Q: The target is an RNA polymerase sigma factor 70 region 4 type 2 domain-containing protein from Eubacteriales, possibly just one domain. The binder is an antibody Fv.

Target: MIRNSAKVFADIELREVIYSALQQLKTEYQIILLKYYYQEKLIREIASEEGIPESTVKTKLKRGREKLKEILIKECVIDENEL

Starting design: VH: QVQLPESGPRLVKPSETLSLTCSVSGESVSRRYTYWTWIRQHPGKGLEWIGNIGSDGNTYYSPSLKTRLTISIDTSKNQFYLRLNSATAADTAVYYCARLRPVWDRGSLYLSALGVWGQGTTVTVSS VL: DIVMTQSPLSLPVTPGEPASISCRSSQSLLNIIGRSYLDWYLQKPGQSPQLLIYLASNRASGVPDRFSGSGSGTYFTLKISRVEAEDVGVYYCMQSFDFPATFGQGTKVEIK

Structure prediction before any mutation:
């Protein structure tokens, strides 16, 4: 039986922190980020499901990540400039 | 700026307890999502991870040291501690405290990277 | 335990020339999202270690851009594009993928 390490468990618990922060995003970003990162869908699949161009999916992913990072900094989960 | 000065006795007799303090300045030892870490460096050898304690009190110890090792936090003094029982000459090393916090990378969080280190304190275990 | 093996262990360099250090892990450090839990540290003479690179390829704040990290899974490289006198010291790779965290043996970089 393979036991997860303390580091692996900490990464799993950090998913709850990210999920809580995702709930603060506008629906358009939340949906795109969830499909791409947590449902592991291809950009082409997301574009088809959402009825938007692939270039728009890429733009929303970029902006969504930026907004999510801003929330995590505001909530002191990560440090803006320490690393 | 966060600083992590280590302190404690420089000489420890065999069989006695090695005890060190890390004094955290520039932030609270209780800061969420933070793991306070001890690392040591033996003469002529590389770095060895000892263990850490989360701001939530959860501890993670190196298996080779676990039976002798205690790491604890005192929030009122803003310090965390290393206690290593039954010291031997093999415990002679420079001891560092360090801070582990989440880092952001391309859409997710990772507990990786010891970004802040103390200056180190030399402990010799000898008669 | 994941064993980290560095090569070379000693690296004499001439200022202004490139340098390269490799680190190999006994197990993959790659997580499901595609990040490798491999960090690089420099310990300059008389100093504590300092973080250079985290998650294989990200430079830490304040680290000059002549330092770069690459690799994935089990094989990683730290490169210095042009070595400066201040770059001397011992370089360590560290994995934080699985318990317990482990370091490579170190690579001593010195001016020849």
């Amino acid at each position: 039986m393979i036991r997860n390490s303390a580091k692996v468990f900490a990464d799993i618990e950090l998913r709850e922190v990210i999920y809580s922060a995702l709930q603060q995003l506008k629906t358009e970003y939340q949906i795109i980020l969830l499909k791409y990162y947590y449902q592991e869908k291809l950009i082409r699949e997301i574009a088809s499901e959402e009825g938007i161009p692939e270039s728009t999916v890429k733009t929303k992913l970029k902006r969504g990540r930026e907004k999510l990072k801003e929330i995590l900094i505001k909530e002191c989960v990560i440090d803006e400039n320490e690393l | 700026q966060v600083q992590l000065p280590e302190s404690g006795p420089r000489l420890v007799k065999p069989s006695e307890t090695l005890s060190l303090t890390c004094s955290v300045s520039g932030e609270s030892v209780s800061r969420r999502y933070t793991y306070w870490t001890w690392i040591r460096q033996h003469p002529g050898k590389g770095l060895e991870w000892i263990g850490n304690i989360g701001s939530d009190g959860n501890t993670y110890y190196s298996p080779s040291l676990k039976t002798r090792l205690t790491i604890s936090i005192d929030t009122s003094k803003n310090q965390f501690y290393l206690r290593l029982n039954s010291a031997t000459a093999a415990d002679t090393a420079v001891y560092y405290c360090a801070r582990l916090r989440p880092v952001w990378d391309r859409g997710s969080l990772y507990l990786s990277a010891l970004g802040v280190w103390g200056q180190g304190t030399t402990v010799t275990v000898s008669s | 335990d994941i064993v980290m093996t560095q090569s070379p262990l000693s690296l004499p360099v001439t200022p202004g020339e490139p340098a390269s250090i490799s680190c190999r892990s006994s197990q993959s450090l790659l997580n499901i999202i595609g990040r490798s839990y491999l960090d690089w540290y420099l310990q300059k003479p008389g100093q504590s270690p300092q973080l250079l690179i985290y998650l294989a390829s990200n430079r830490a704040s304040g680290v000059p851009d002549r330092f770069s990290g690459s690799g994935s899974g089990t094989y990683f490289t730290l490169k210095i594009s042009r070595v400066e006198a201040e770059d001397v010291g011992v370089y360590y790779c560290m994995q934080s993928f699985d318990f317990p965290a482990t370091f490579g043996q170190g690579t001593k970089v010195e001016i020849k």

How does the design sit?

A: All structures and outcomes here are computed predictions, not laboratory measurements. With each chain numbered sequentially, VH Pro102, Trp104 and Leu109 in CDR-H3 lie against target helices around Leu14, Ile18, Leu68 and Leu72. VH arginines form salt bridges with target Asp79 and Glu82, while VL touches target Leu83.

Q: What does VH Trp104 to Phe do?

A: Predicted binding is stronger, making this the running best. The smaller ring keeps target Leu68, Lys69, Leu72 and Ile78 and trades Arg65 for Ile18. Nearby loop residues gain contacts with target Val17, Tyr37 and Tyr38, so Phe may let the loop settle more closely.

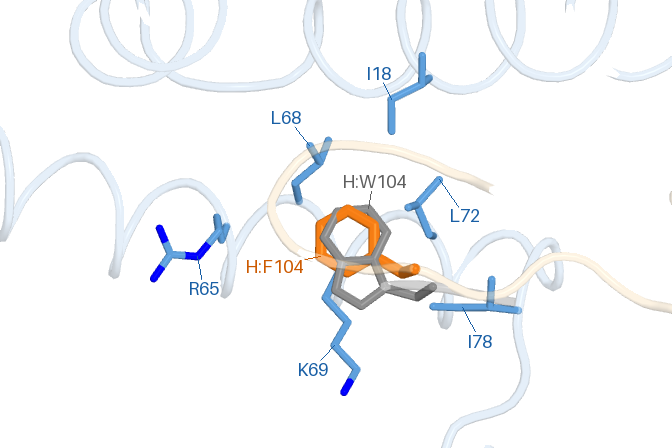
VH Trp104 (gray) to Phe (orange), with target Ile18, Leu68 and Leu72 in blue. Dashes in these pictures mark polar contacts in a single prediction; the discussion ignores those that don't recur across predictions.

Q: And VH Tyr60 to Met?

A: Predicted binding is about the same. Tyr only grazes target Phe9 and Met finds no lasting partner, suggesting little is at stake. Tyr stays.

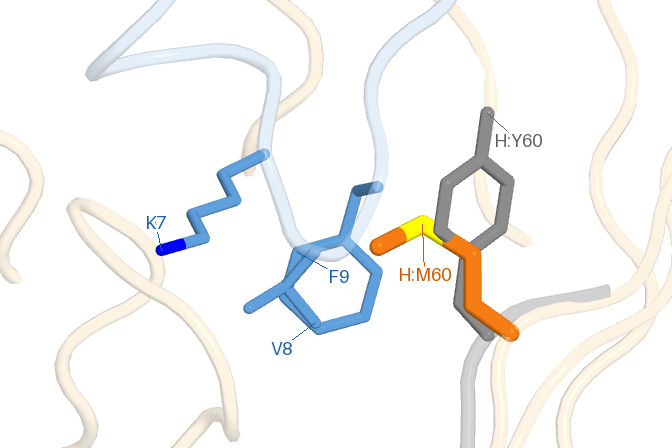
VH Tyr60 to Met, with target Lys7, Val8 and Phe9.

Q: What about VH Arg106 to Ile?

A: The modelled interface deteriorates, so Ile is dropped. It keeps target Tyr37 and adds Arg65, but VH Arg101 loses a hydrogen bond to the target Cys76 backbone. A beta-branched side chain may constrain the loop.

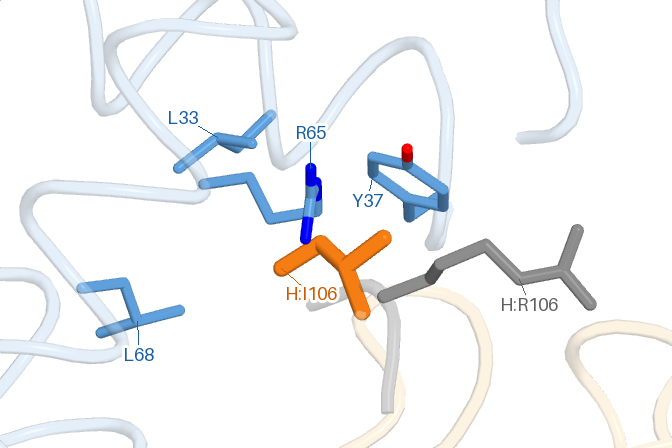
VH Arg106 to Ile, with target Tyr37 and Arg65.

Q: How does VH Pro102 to Tyr fare with VL Phe97 to Trp?

A: Predicted binding is far weaker, and both are discarded. Pro rested on target Leu14 and Phe on target Arg3, but the variant cannot be placed reliably. Added bulk or lost proline rigidity could be responsible; neither mutation can be singled out.

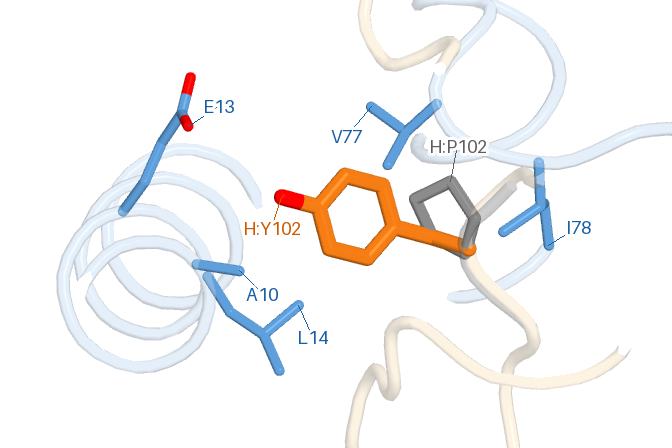
VH Pro102 to Tyr, with target Leu14 and Val77.

Q: And VH Arg106 to Gly with VL Ala101 to Tyr?

A: The modelled interface improves, and both join the running best. Gly largely gives up target Tyr37, while Tyr reaches target Lys7, which Ala did not. VL Ser96 and Phe99 also engage that lysine. Loop flexibility or the new packing could explain the gain.

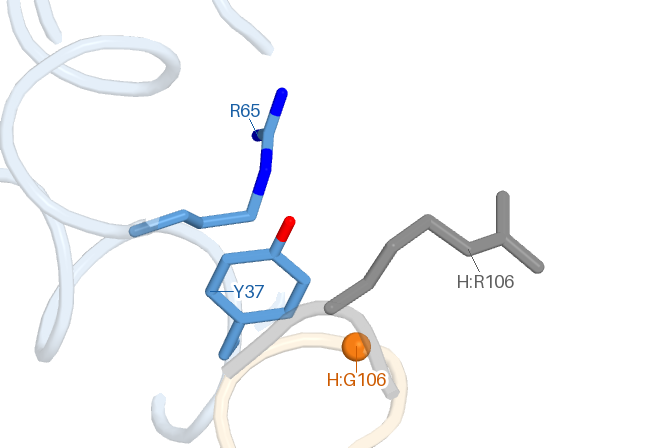
VH Arg106 to Gly, with target Tyr37 and Arg65.

Q: What follows from VH Arg32 to Ile with VL Phe99 to Val?

A: Predicted binding hardly moves, and neither is kept. Ile loses a faint touch on target Cys76. Val leaves target Ala6 and Lys7 and merely brushes Asn4. Other packing on target Lys7 also goes, so the contacts don't explain the tie.

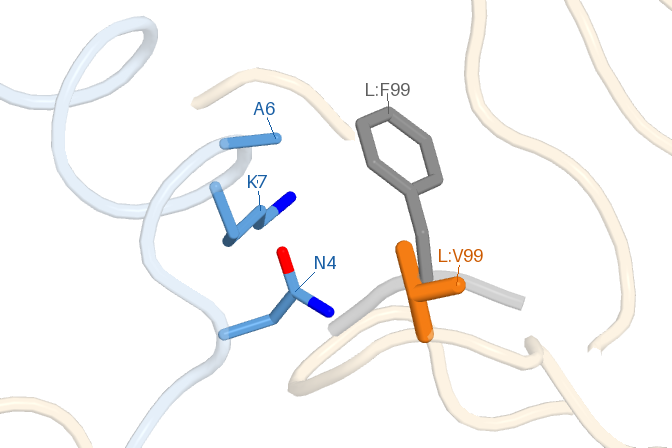
VL Phe99 to Val, with target Asn4, Ala6 and Lys7.

Q: What about VH Leu111 to Thr?

A: This weakens predicted binding, so Leu stays. Leu holds target Lys7 through packing and a backbone hydrogen bond, whereas Thr only skims target Asp11 and Leu14. VL Phe99 and Tyr101 lose the lysine too. Thr is probably too small and polar here.

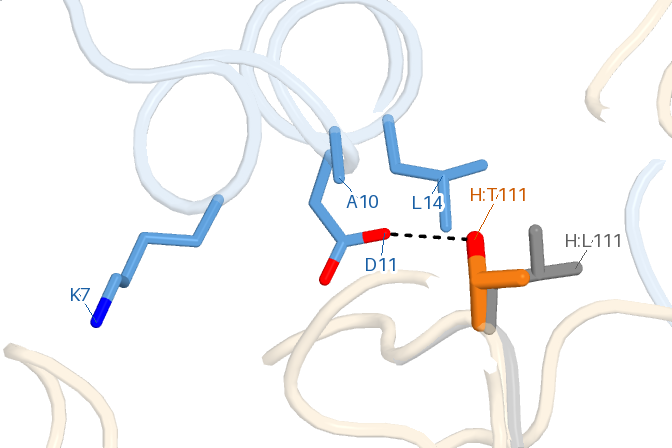
VH Leu111 to Thr, with target Lys7, Asp11 and Leu14.

Q: And VL Ser61 to Gly?

A: The modelled interface is comparable, and Ser remains. Both residues touch target Leu83 only lightly, so this side chain seems to matter little.

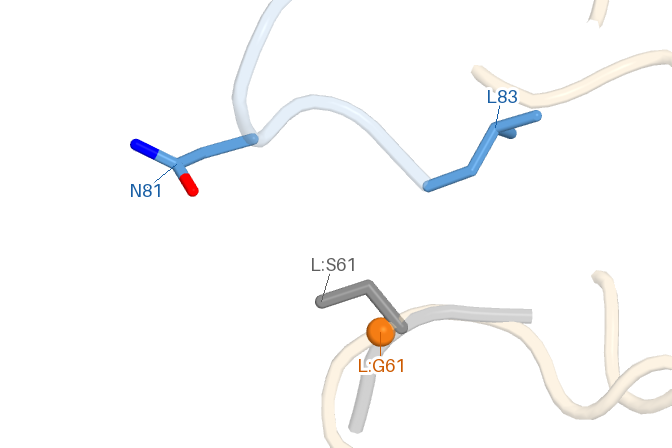
VL Ser61 to Gly, with target Asn81 and Leu83.

Q: What does VH Gly107 to Phe do?

A: Predicted binding stays level, leaving the running best unchanged. The ring lies against target Leu22, Leu33, Tyr37, Tyr38 and Leu68, but hydrogen bonds from the VH Gly107 backbone and VH Ser108 to target Tyr38 disappear. Gain and loss may cancel.

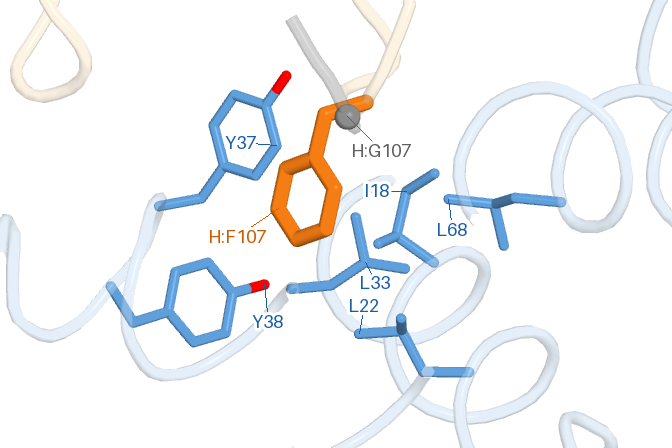
VH Gly107 to Phe, with target Leu22, Leu33 and Tyr38.

Q: How about VL Arg59 to Leu with VL Phe99 to Leu?

A: There is no clear change in predicted binding, so neither carries forward. VL position 59 has no stable contact either way. VL Leu99 trades target Ala6 and Lys7 for Asn4. Other packing on target Lys7 is lost, perhaps offset by VL Tyr37 reaching it and VL Ser61 bonding to target Leu83.

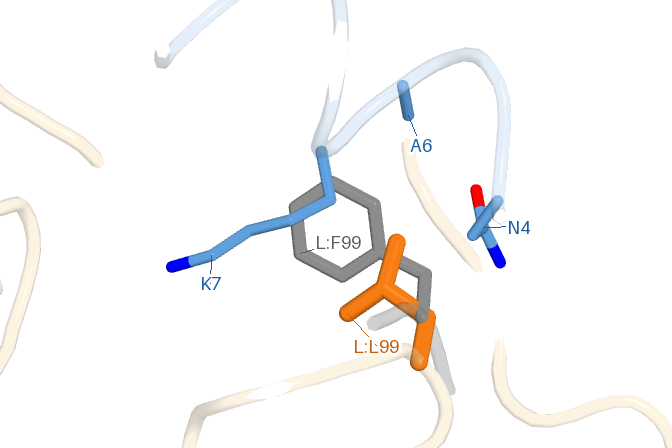
VL Phe99 to Leu, with target Asn4, Ala6 and Lys7.

Q: And VH Leu111 to Trp?

A: Predicted binding strengthens, giving a new running best. Where Leu held target Lys7, Trp covers target Ala10, Asp11 and Leu14 and hydrogen-bonds to the Ala10 backbone. An indole offers a broad face and an NH donor, which plausibly suit this helix.

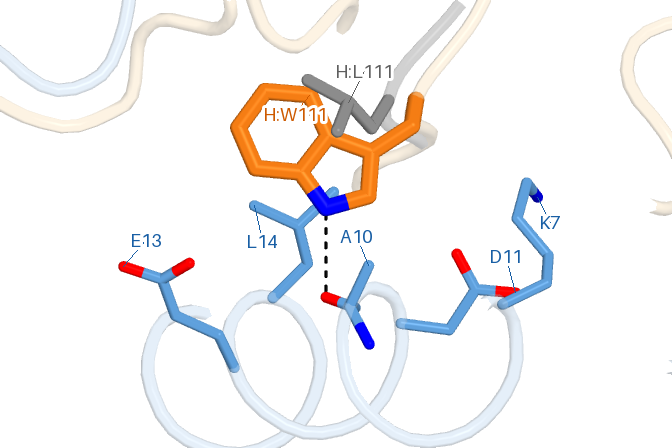
VH Leu111 to Trp, with target Ala10, Asp11 and Leu14.

Q: What about VH Arg101 to Met with VL Ile33 to Trp?

A: The modelled interface holds steady, and neither is adopted. Met replaces a hydrogen bond to the target Val77 backbone with packing against Ile78 and Asp79. Trp exchanges target Tyr38 for Asp11 and Arg15. VH Arg31 swaps its salt bridge for a hydrogen bond to target Cys76. These trades appear to balance.

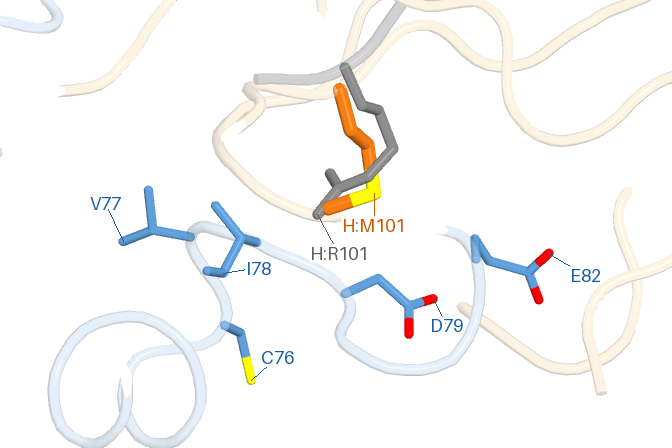
VH Arg101 to Met, with target Val77, Ile78 and Asp79.

Q: And VH Gly106 to Arg with VH Trp111 to Leu?

A: Predicted binding is weaker, so Gly and Trp stay. Arg regains target Tyr37, while Leu returns to target Lys7, giving up Ala10, Asp11 and Leu14. Losing Trp probably contributes, given its earlier gain alone; Arg's share is unclear.

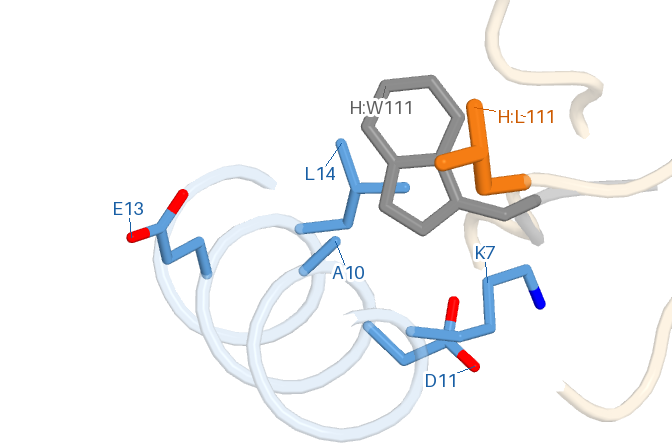
VH Trp111 to Leu, with target Lys7, Ala10 and Leu14.

Q: How does VH Asp56 to Ser fare with VH Tyr60 to Arg?

A: Predicted binding is similar, and both are set aside. Neither Asp nor Ser engages the target steadily. Arg only brushes target Ala6, where Tyr packed, again suggesting a peripheral position.

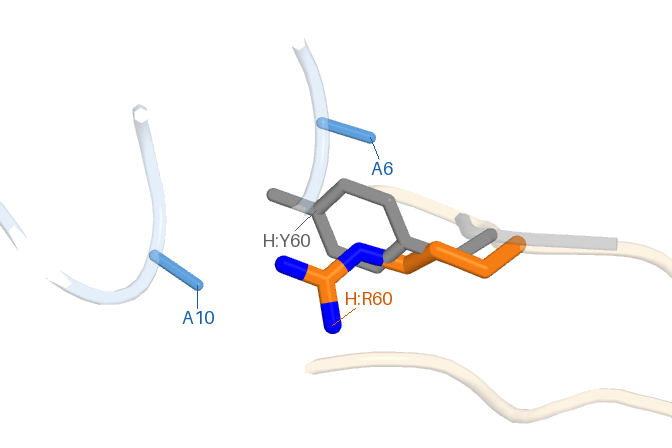
VH Tyr60 to Arg, with target Ala6 and Ala10.

Q: What about VL Ser96 to Tyr?

A: The modelled interface is essentially unchanged, so Ser stays. Both bond to target Lys7 through their backbone, which probably makes the side chain unimportant.

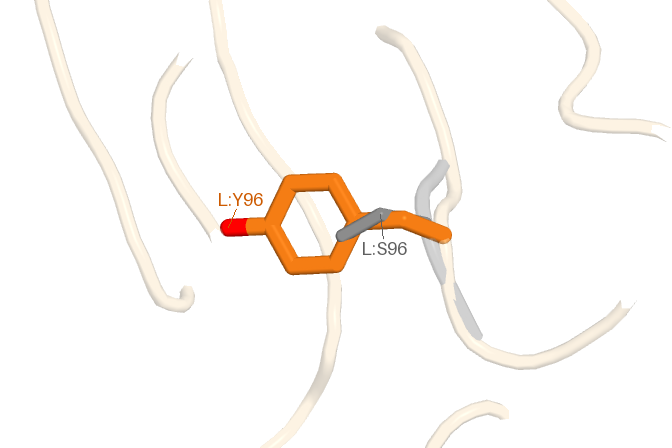
VL Ser96 to Tyr, with no target residue near enough to draw.

Q: And VH Gly107 to Phe with VL Ala56 to Val?

A: Together they improve the modelled interface, and both are kept. Phe again exchanges hydrogen bonds to target Tyr38 for packing against Leu22, Leu33, Tyr37 and Tyr38. VL position 56 has no lasting contact before or after. Phe alone was neutral earlier, so Val or the now-present VH Trp111 may matter; the contacts don't settle which.

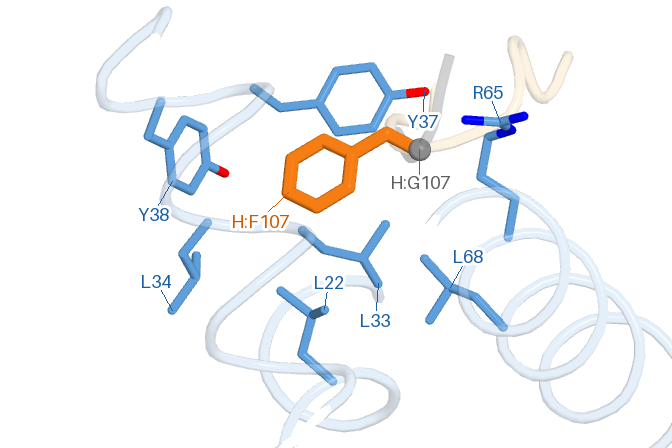
VH Gly107 to Phe, with target Leu22, Leu33, Tyr37 and Tyr38.

Q: Which design is best overall?

A: That variant, with far stronger predicted binding than the start and a confidently modelled interface. It carries VH Phe104, Gly106, Phe107 and Trp111, plus VL Val56 and Tyr101.

Final design: VH: QVQLPESGPRLVKPSETLSLTCSVSGESVSRRYTYWTWIRQHPGKGLEWIGNIGSDGNTYYSPSLKTRLTISIDTSKNQFYLRLNSATAADTAVYYCARLRPVFDGFSLYWSALGVWGQGTTVTVSS VL: DIVMTQSPLSLPVTPGEPASISCRSSQSLLNIIGRSYLDWYLQKPGQSPQLLIYLVSNRASGVPDRFSGSGSGTYFTLKISRVEAEDVGVYYCMQSFDFPYTFGQGTKVEIK

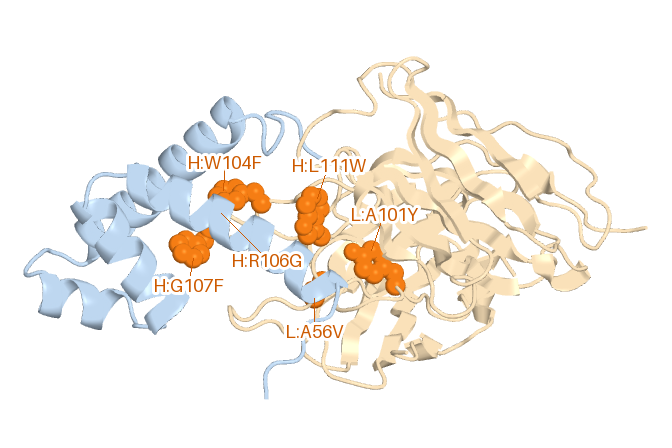
The final complex, with the target pale blue, the binder pale orange and mutated side chains as orange spheres.

Q: What does this target want from a binder?

A: The predictions favor a hydrophobic CDR-H3 against its helices. The clearest preferences are Phe at VH 104, beside target Ile18, Leu68 and Leu72, and Trp at VH 111, over target Ala10 and Leu14. VH Pro102 and Leu109 add nonpolar packing, while VH Arg31 pairs with target Asp79. Aromatics at VH 107, near target Tyr37, and VL 101, against target Lys7, are favored in combination with other mutations, as are VH Gly106 and VL Val56.

The predictions argue against small, polar Thr at VH 111, branched Ile at VH 106, and especially VH Tyr102 paired with VL Trp97. Extra contacts alone are a poor guide, particularly when they cost hydrogen bonds.